# Mutating a nanobody against a Kocuria DUF6578 protein

The target was a DUF6578 domain-containing protein from Kocuria, possibly just one domain of it.

Target sequence: MEIFPGRRGRAHLSSWEQECCGSALRADETALVTLQSAPTMDEDLSGAPVDWLLVLHEDDGPGMPPAHRALVRVERVQEVRLLWQQVSADGVAWAVVPGSARLDDSGAMPGREELAGQEGGVDGWIVDLVILEDLGPQRW

Starting nanobody, numbered sequentially along the chain: QLQLVESGGGLVQAGGSMRLSCAASRNISDDYLGWHRQAPGKQRELVAKIYYGATSYADSVKGRFTISRDNTKNTVYLQMNSLKVEDTAVYYCAAFDFPERIIYWGQGTQVTVSS

The predicted pose of the binder on its target:
Amino acid sequence: MEIFPGRRGRAHLSSWEQECCGSALRADETALVTLQSAPTMDEDLSGAPVDWLLVLHEDDGPGMPPAHRALVRVERVQEVRLLWQQVSADGVAWAVVPGSARLDDSGAMPGREELAGQEGGVDGWIVDLVILEDLGPQRW
Amino acid sequence: QLQLVESGGGLVQAGGSMRLSCAASRNISDDYLGWHRQAPGKQRELVAKIYYGATSYADSVKGRFTISRDNTKNTVYLQMNSLKVEDTAVYYCAAFDFPERIIYWGQGTQVTVSS
């Protein structure tokens, strides 16, 4: 995991995780985050190549790299919107339309309380950040 | 295709407990699994998720709800303790098949918590 002061990169967070448990995050602020390497993030889901996943909870799935705490400067926040298509006649299965991701600069990612009061449509977030300090492995 | 069938919902008094089950029509060991809920007039929200041994919970249910699974029965569970009136909702089981980029939903089970 390449986390060192001055390292710039992109991180992805799903709206599912932000809606559950996330705090608001704004461009031009310093924030404490937890990062995990994203060696094979599916760009049909993220909308762009990313270096990291932003993680809010322990995620010890097989092959998942360790998570690290980091102090970061947030440089840019983009919404990810995907198109979903029904793939079953009864409406219970939905697939991402390949290549449908759209990124829109938002300047901020709302926290879970604000998101709970809004209609959906954002599927995730891309955050451009600069590492200010690696704070070491995240303990859960 | 994956079919998910929830069961175990119903009426329960505040402070009570209830366990929801979600039976899958195939092996779900490698799927991202979760429970969501939708209260009247609100958007569907994530309640709990499990992926292999990792679990996470919405803050509103931490300490009260537990997600678990039994891979030999292709079933995921939600144990709900210390229920509150605000837990009243339709609860949906979901599975995300990451390689195929498909999310599957169950049809939902109603949970009603009375005071």

Nothing here was measured: the structures and the effects on binding were all computational predictions.

## Y52→P and I102→T

The first mutant modeled paired Y52→P in CDR2 with I102→T in CDR3, and it appeared to impair binding. Y52 had rested against target G61, and I102 against target A93 and A95. The mutant could not be placed reliably. Both mutations removed nonpolar surface, but either could have been responsible.

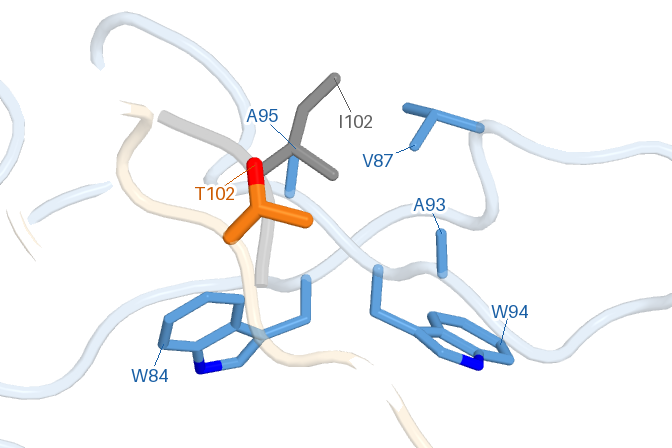
I102→T near target V87, A93 and A95, with the old side chain gray, the new one orange and target residues blue. Only one of the repeated predictions is pictured each time, with dashes for its possible hydrogen bonds; only those that persist from model to model count as bonds in the text.

## E100→T

The CDR3 mutant E100→T was expected to bind more weakly than the incumbent, still the starting design. E100 had made no consistent contact with the target, and the mutant's placement was uncertain, so contacts did not explain the loss.

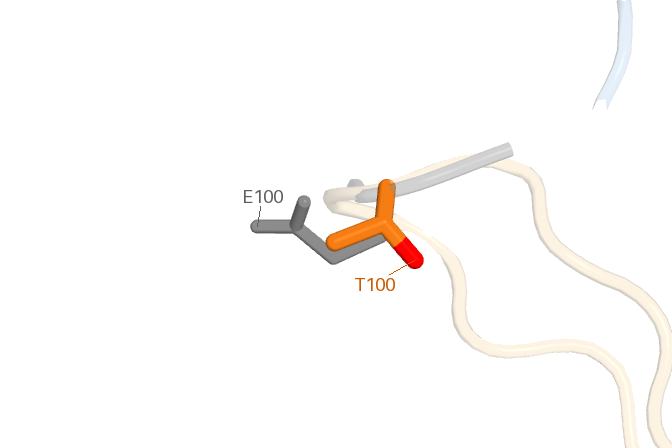
E100→T overlaid on the incumbent's pose, with no target residue near enough to draw.

## Y52→R and R101→V

When it came to Y52→R with R101→V, predicted binding got worse. R101, in CDR3, had formed salt bridges with target D42 and D44 and a backbone hydrogen bond with target V96. No trustworthy complex emerged. Losing the charge was a plausible cause, though Y52→R also replaced the ring lying on target G61.

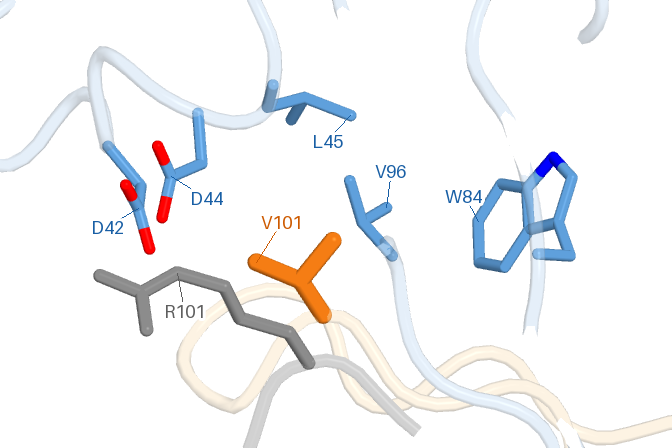
R101→V beside target D42, D44, L45 and V96.

## S56→R

Under S56→R in CDR2, computed binding was worse. The serine had no regular partner on the target, and the mutant found no convincing pose. A long, charged side chain may have been hard to accommodate there.

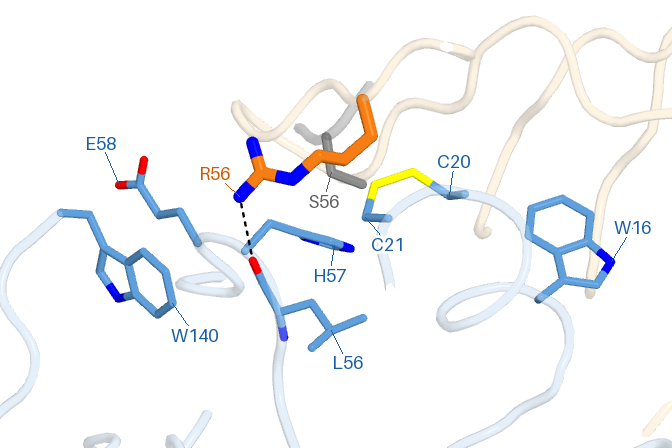
S56→R among target W16, C20, C21, H57 and E58.

## I103→Y

When I103→Y was introduced into the incumbent, predicted binding weakened. This CDR3 isoleucine had nestled against target W84 and W94, its backbone hydrogen-bonded to the latter. The mutant's pose was unresolved, but tyrosine was perhaps too bulky beside two tryptophans.

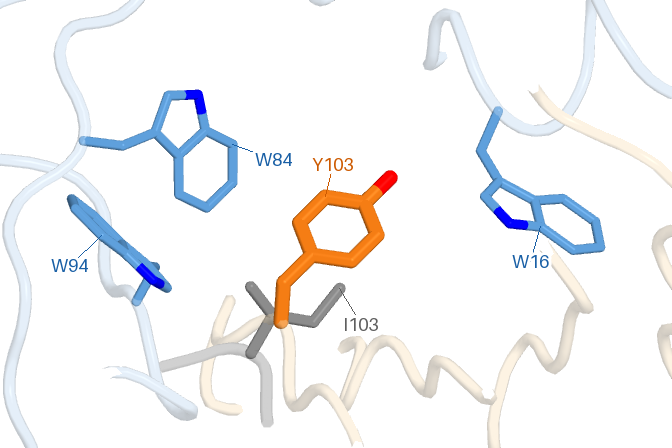
I103→Y with target W16, W84 and W94.

## R101→N and I102→D

The computed verdict on R101→N with I102→D was far worse binding. No dependable pose was found. Together the mutations removed the cation paired with target D42 and D44 and put an acid where isoleucine had covered target A93 and A95, probably a poor match for both patches.

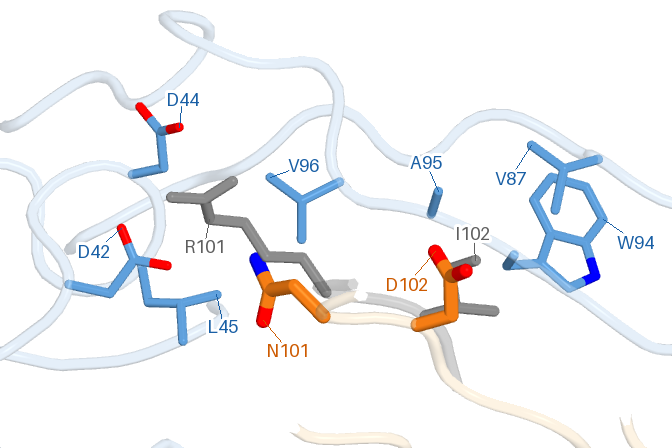
R101→N and I102→D overlaid on the incumbent's pose, near target D42, D44, V87 and A95.

## Y32→M

Modeled next was Y32→M in CDR1, which appeared to enhance binding. The tyrosine had made no lasting contact, whereas methionine lay against target W16, and binder H36 and A94 now reached that ring too. The flexible, nonpolar side chain seemingly helped a pocket close around the indole. This mutant became the incumbent.

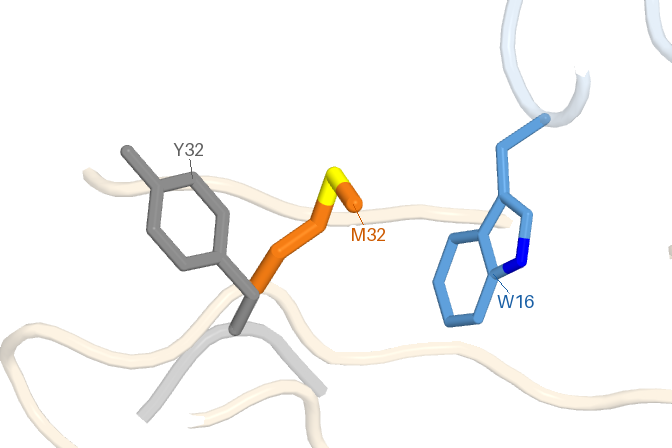
Y32→M next to target W16.

## K49→Y and I103→L

The mutant with K49→Y and I103→L was predicted to bind more strongly than the incumbent. In CDR2, K49 had touched target W16 and formed a salt bridge with target E17. Tyrosine traded that bridge for a hydrogen bond and spread across target W16, E17 and C20.

L103 kept the contacts with target W16 and W84 that isoleucine had by then, and it stopped packing against target W94 while retaining their backbone hydrogen bond. Binder A54 also took over from S56 against target H57. The broader reach of Y49 may have helped, but the mutations were not separated, and both were carried forward.

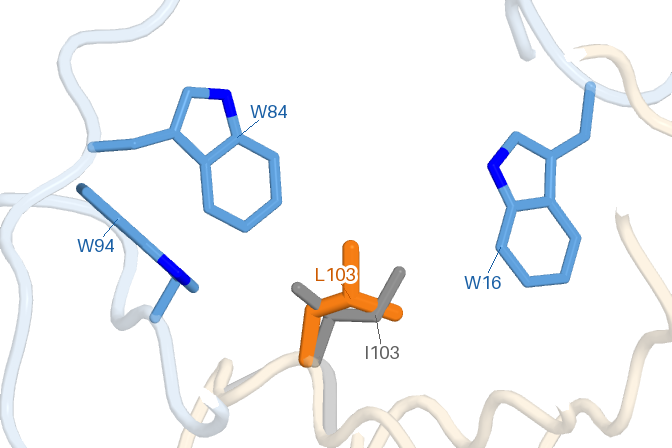
I103→L with target W16, W84 and W94.

## L33→I and F96→T

As for L33→I with F96→T, modeled binding got much worse. L33, in CDR1, had only grazed target W16, while F96, in CDR3, had leaned on target L45 and W84. The mutant could not be positioned with confidence. Swapping that ring for a small polar group seemed the likelier cause, though it was not tested alone.

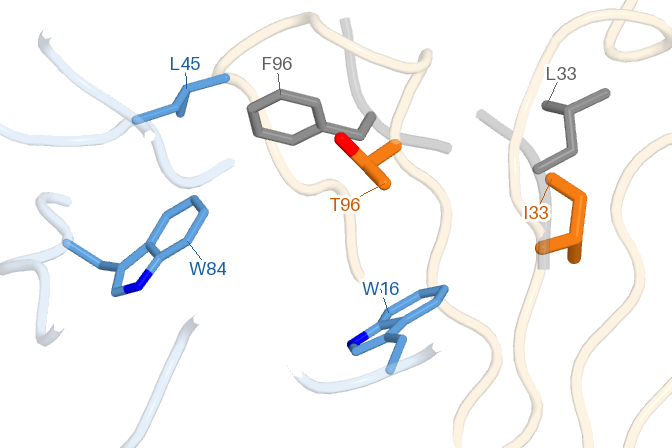
F96→T and L33→I near target W16, L45 and W84.

## R101→H

With R101→H, predicted binding was worse. Histidine still touched target D42, D44, L45 and V96 and kept the backbone bond to V96, but the salt bridges to the aspartates gave way to a hydrogen bond with target D42. Since histidine is mostly neutral, this suggested that arginine's charge mattered beyond its packing.

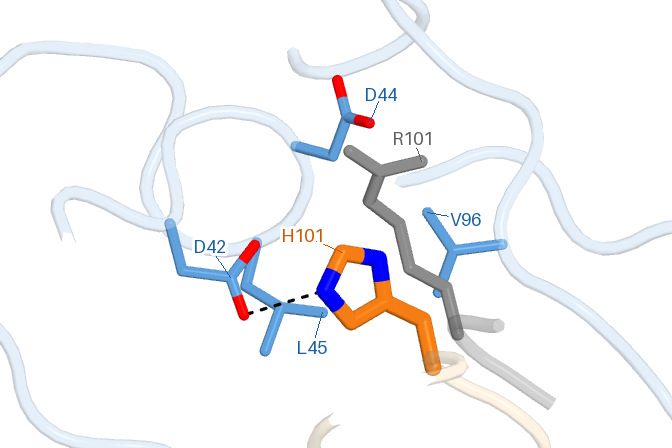
R101→H facing target D42, D44, L45 and V96.

## G34→E

Introducing G34→E into CDR1 left computed binding essentially unchanged. Glycine had skimmed target W16, and glutamate found no stable partner. Binder Y52 gained contact with target G61 and P62, while binder H36, Y49 and A54 lost their packing against target W16, E17 and H57, respectively. These shifts may have canceled out, and the incumbent stayed.

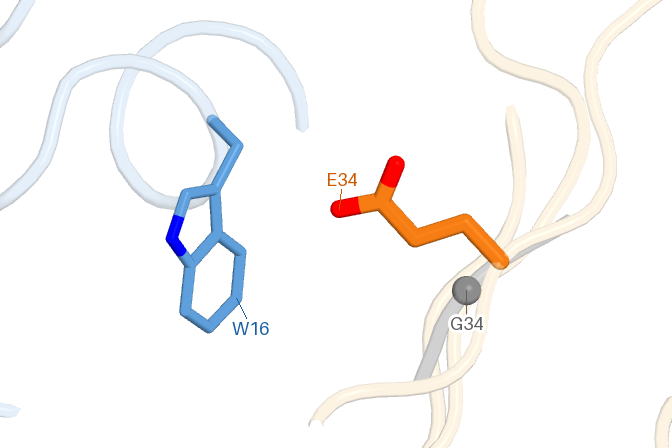
G34→E near target W16.

## Y51→K and S56→P

For Y51→K with S56→P, both in CDR2, the predicted verdict was improved binding. Position 51 stayed peripheral, brushing target E17 and D59 instead of M64. Serine had only hovered by target C20, C21, L56 and H57, but proline settled against H57, and binder L46 gained target C20. Proline may have steadied the segment while lysine suited its acidic surroundings. Both entered the new incumbent.

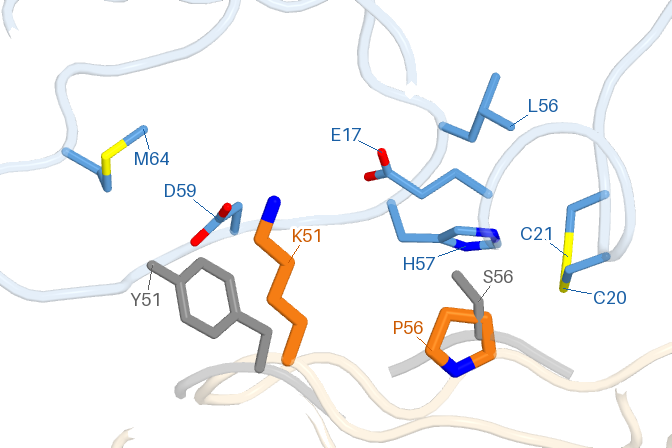
S56→P and Y51→K near target E17, C20, H57, D59 and M64.

## Y49→K and P56→G

Here the modeled change was Y49→K with P56→G, and it appeared to impair binding severely. Lysine still reached target W16, E17 and C20, as tyrosine had. Glycine gave up proline's contact with target H57 and merely brushed target C20. That modest difference hardly explained so large a loss; a looser backbone or the missing aromatic face might have contributed.

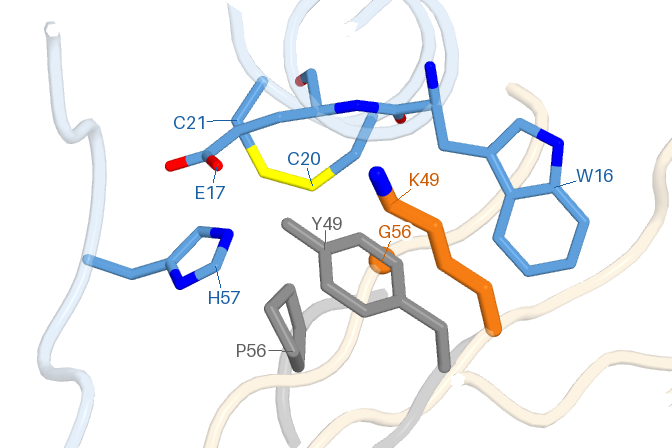
Y49→K and P56→G with target W16, E17, C20 and H57.

## A54→Y

The CDR2 mutant A54→Y was expected to bind less well than the incumbent. Alanine had scarcely reached target H57 and E58, whereas tyrosine pressed against target H57, D59 and M64. The added contact did not account for the loss, unless covering that acidic loop cost more in desolvation than it returned.

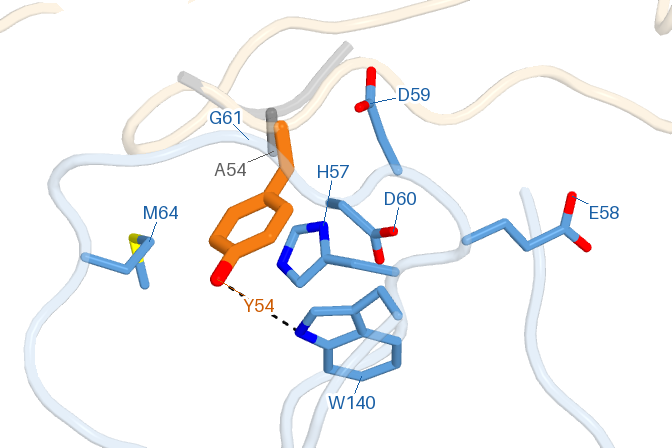
A54→Y beside target H57, E58, D59 and M64.

## F96→L and R101→Y

When it came to F96→L with R101→Y, predicted binding fell sharply. Leucine lost the hold that phenylalanine had on target L45 and W84. Y101 touched those residues and target V96, but lacked arginine's salt bridges and backbone hydrogen bond. Binder F98, I102 and L103 also came away from target L45, V87 and W16, respectively, suggesting that the pair unsettled much of CDR3.

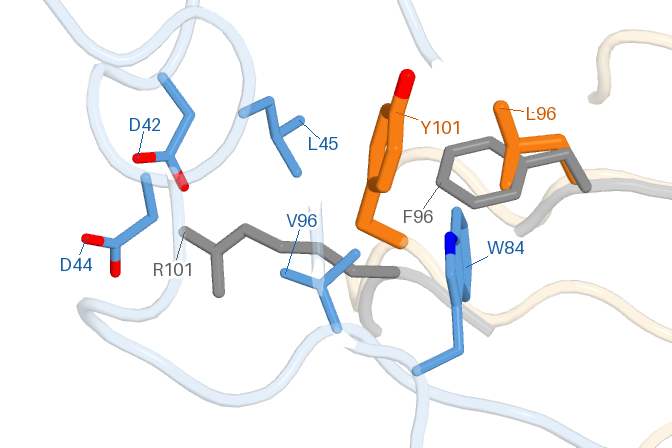
R101→Y and F96→L among target D42, D44, L45, W84 and V96.

## Y49→N

Under Y49→N, modeled binding was far worse. Asparagine kept target W16 but lost E17 and C20. Binder H36 and L46 left target W16, and L46 also left target C20. New contacts, from binder P56 to those two residues and from Y52 to target D59, did not compensate. This single mutation suggested that the large ring at 49 supported the packing around it.

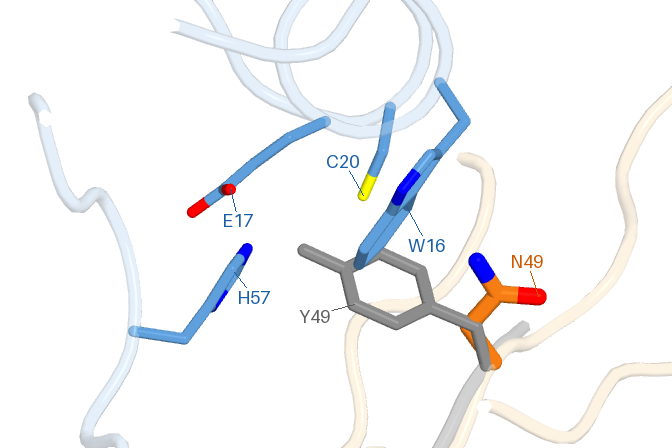
Y49→N with target W16, E17, C20 and H57.

## The final design and what the target wants

The best design carried Y32→M, K49→Y, Y51→K, S56→P and I103→L. It was predicted to bind far better than the starting nanobody, with a confidently modeled interface.

Final sequence: QLQLVESGGGLVQAGGSMRLSCAASRNISDDMLGWHRQAPGKQRELVAYIKYGATPYADSVKGRFTISRDNTKNTVYLQMNSLKVEDTAVYYCAAFDFPERILYWGQGTQVTVSS

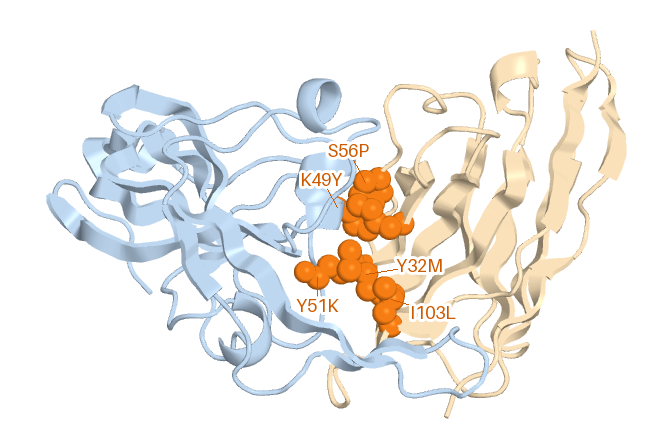
The final complex, with the target pale blue, the binder pale orange and the mutated side chains as orange spheres.

The predictions favored a largely nonpolar pocket around target W16, built from binder M32, H36, L46, Y49, A94 and L103. Single mutations supported methionine over tyrosine at 32 and tyrosine over asparagine at 49. Binder P56 against target H57 was favored too, although only in company with K51.

In CDR3, the models preferred arginine at 101 for target D42 and D44, and a branched aliphatic residue at 103. Phenylalanine at 96 and isoleucine at 102 also looked worth keeping, on evidence from double mutants. Backbone hydrogen bonds from binder R101, L103 and W105 ran along target V96, W94 and V92. A framework salt bridge from binder D59 to target R112 went untested.

The predictions argued against removing the charge at binder position 101, putting tyrosine at 54 or 103 or arginine at 56, and, less certainly, shrinking 96, making 102 polar or placing glycine at 56.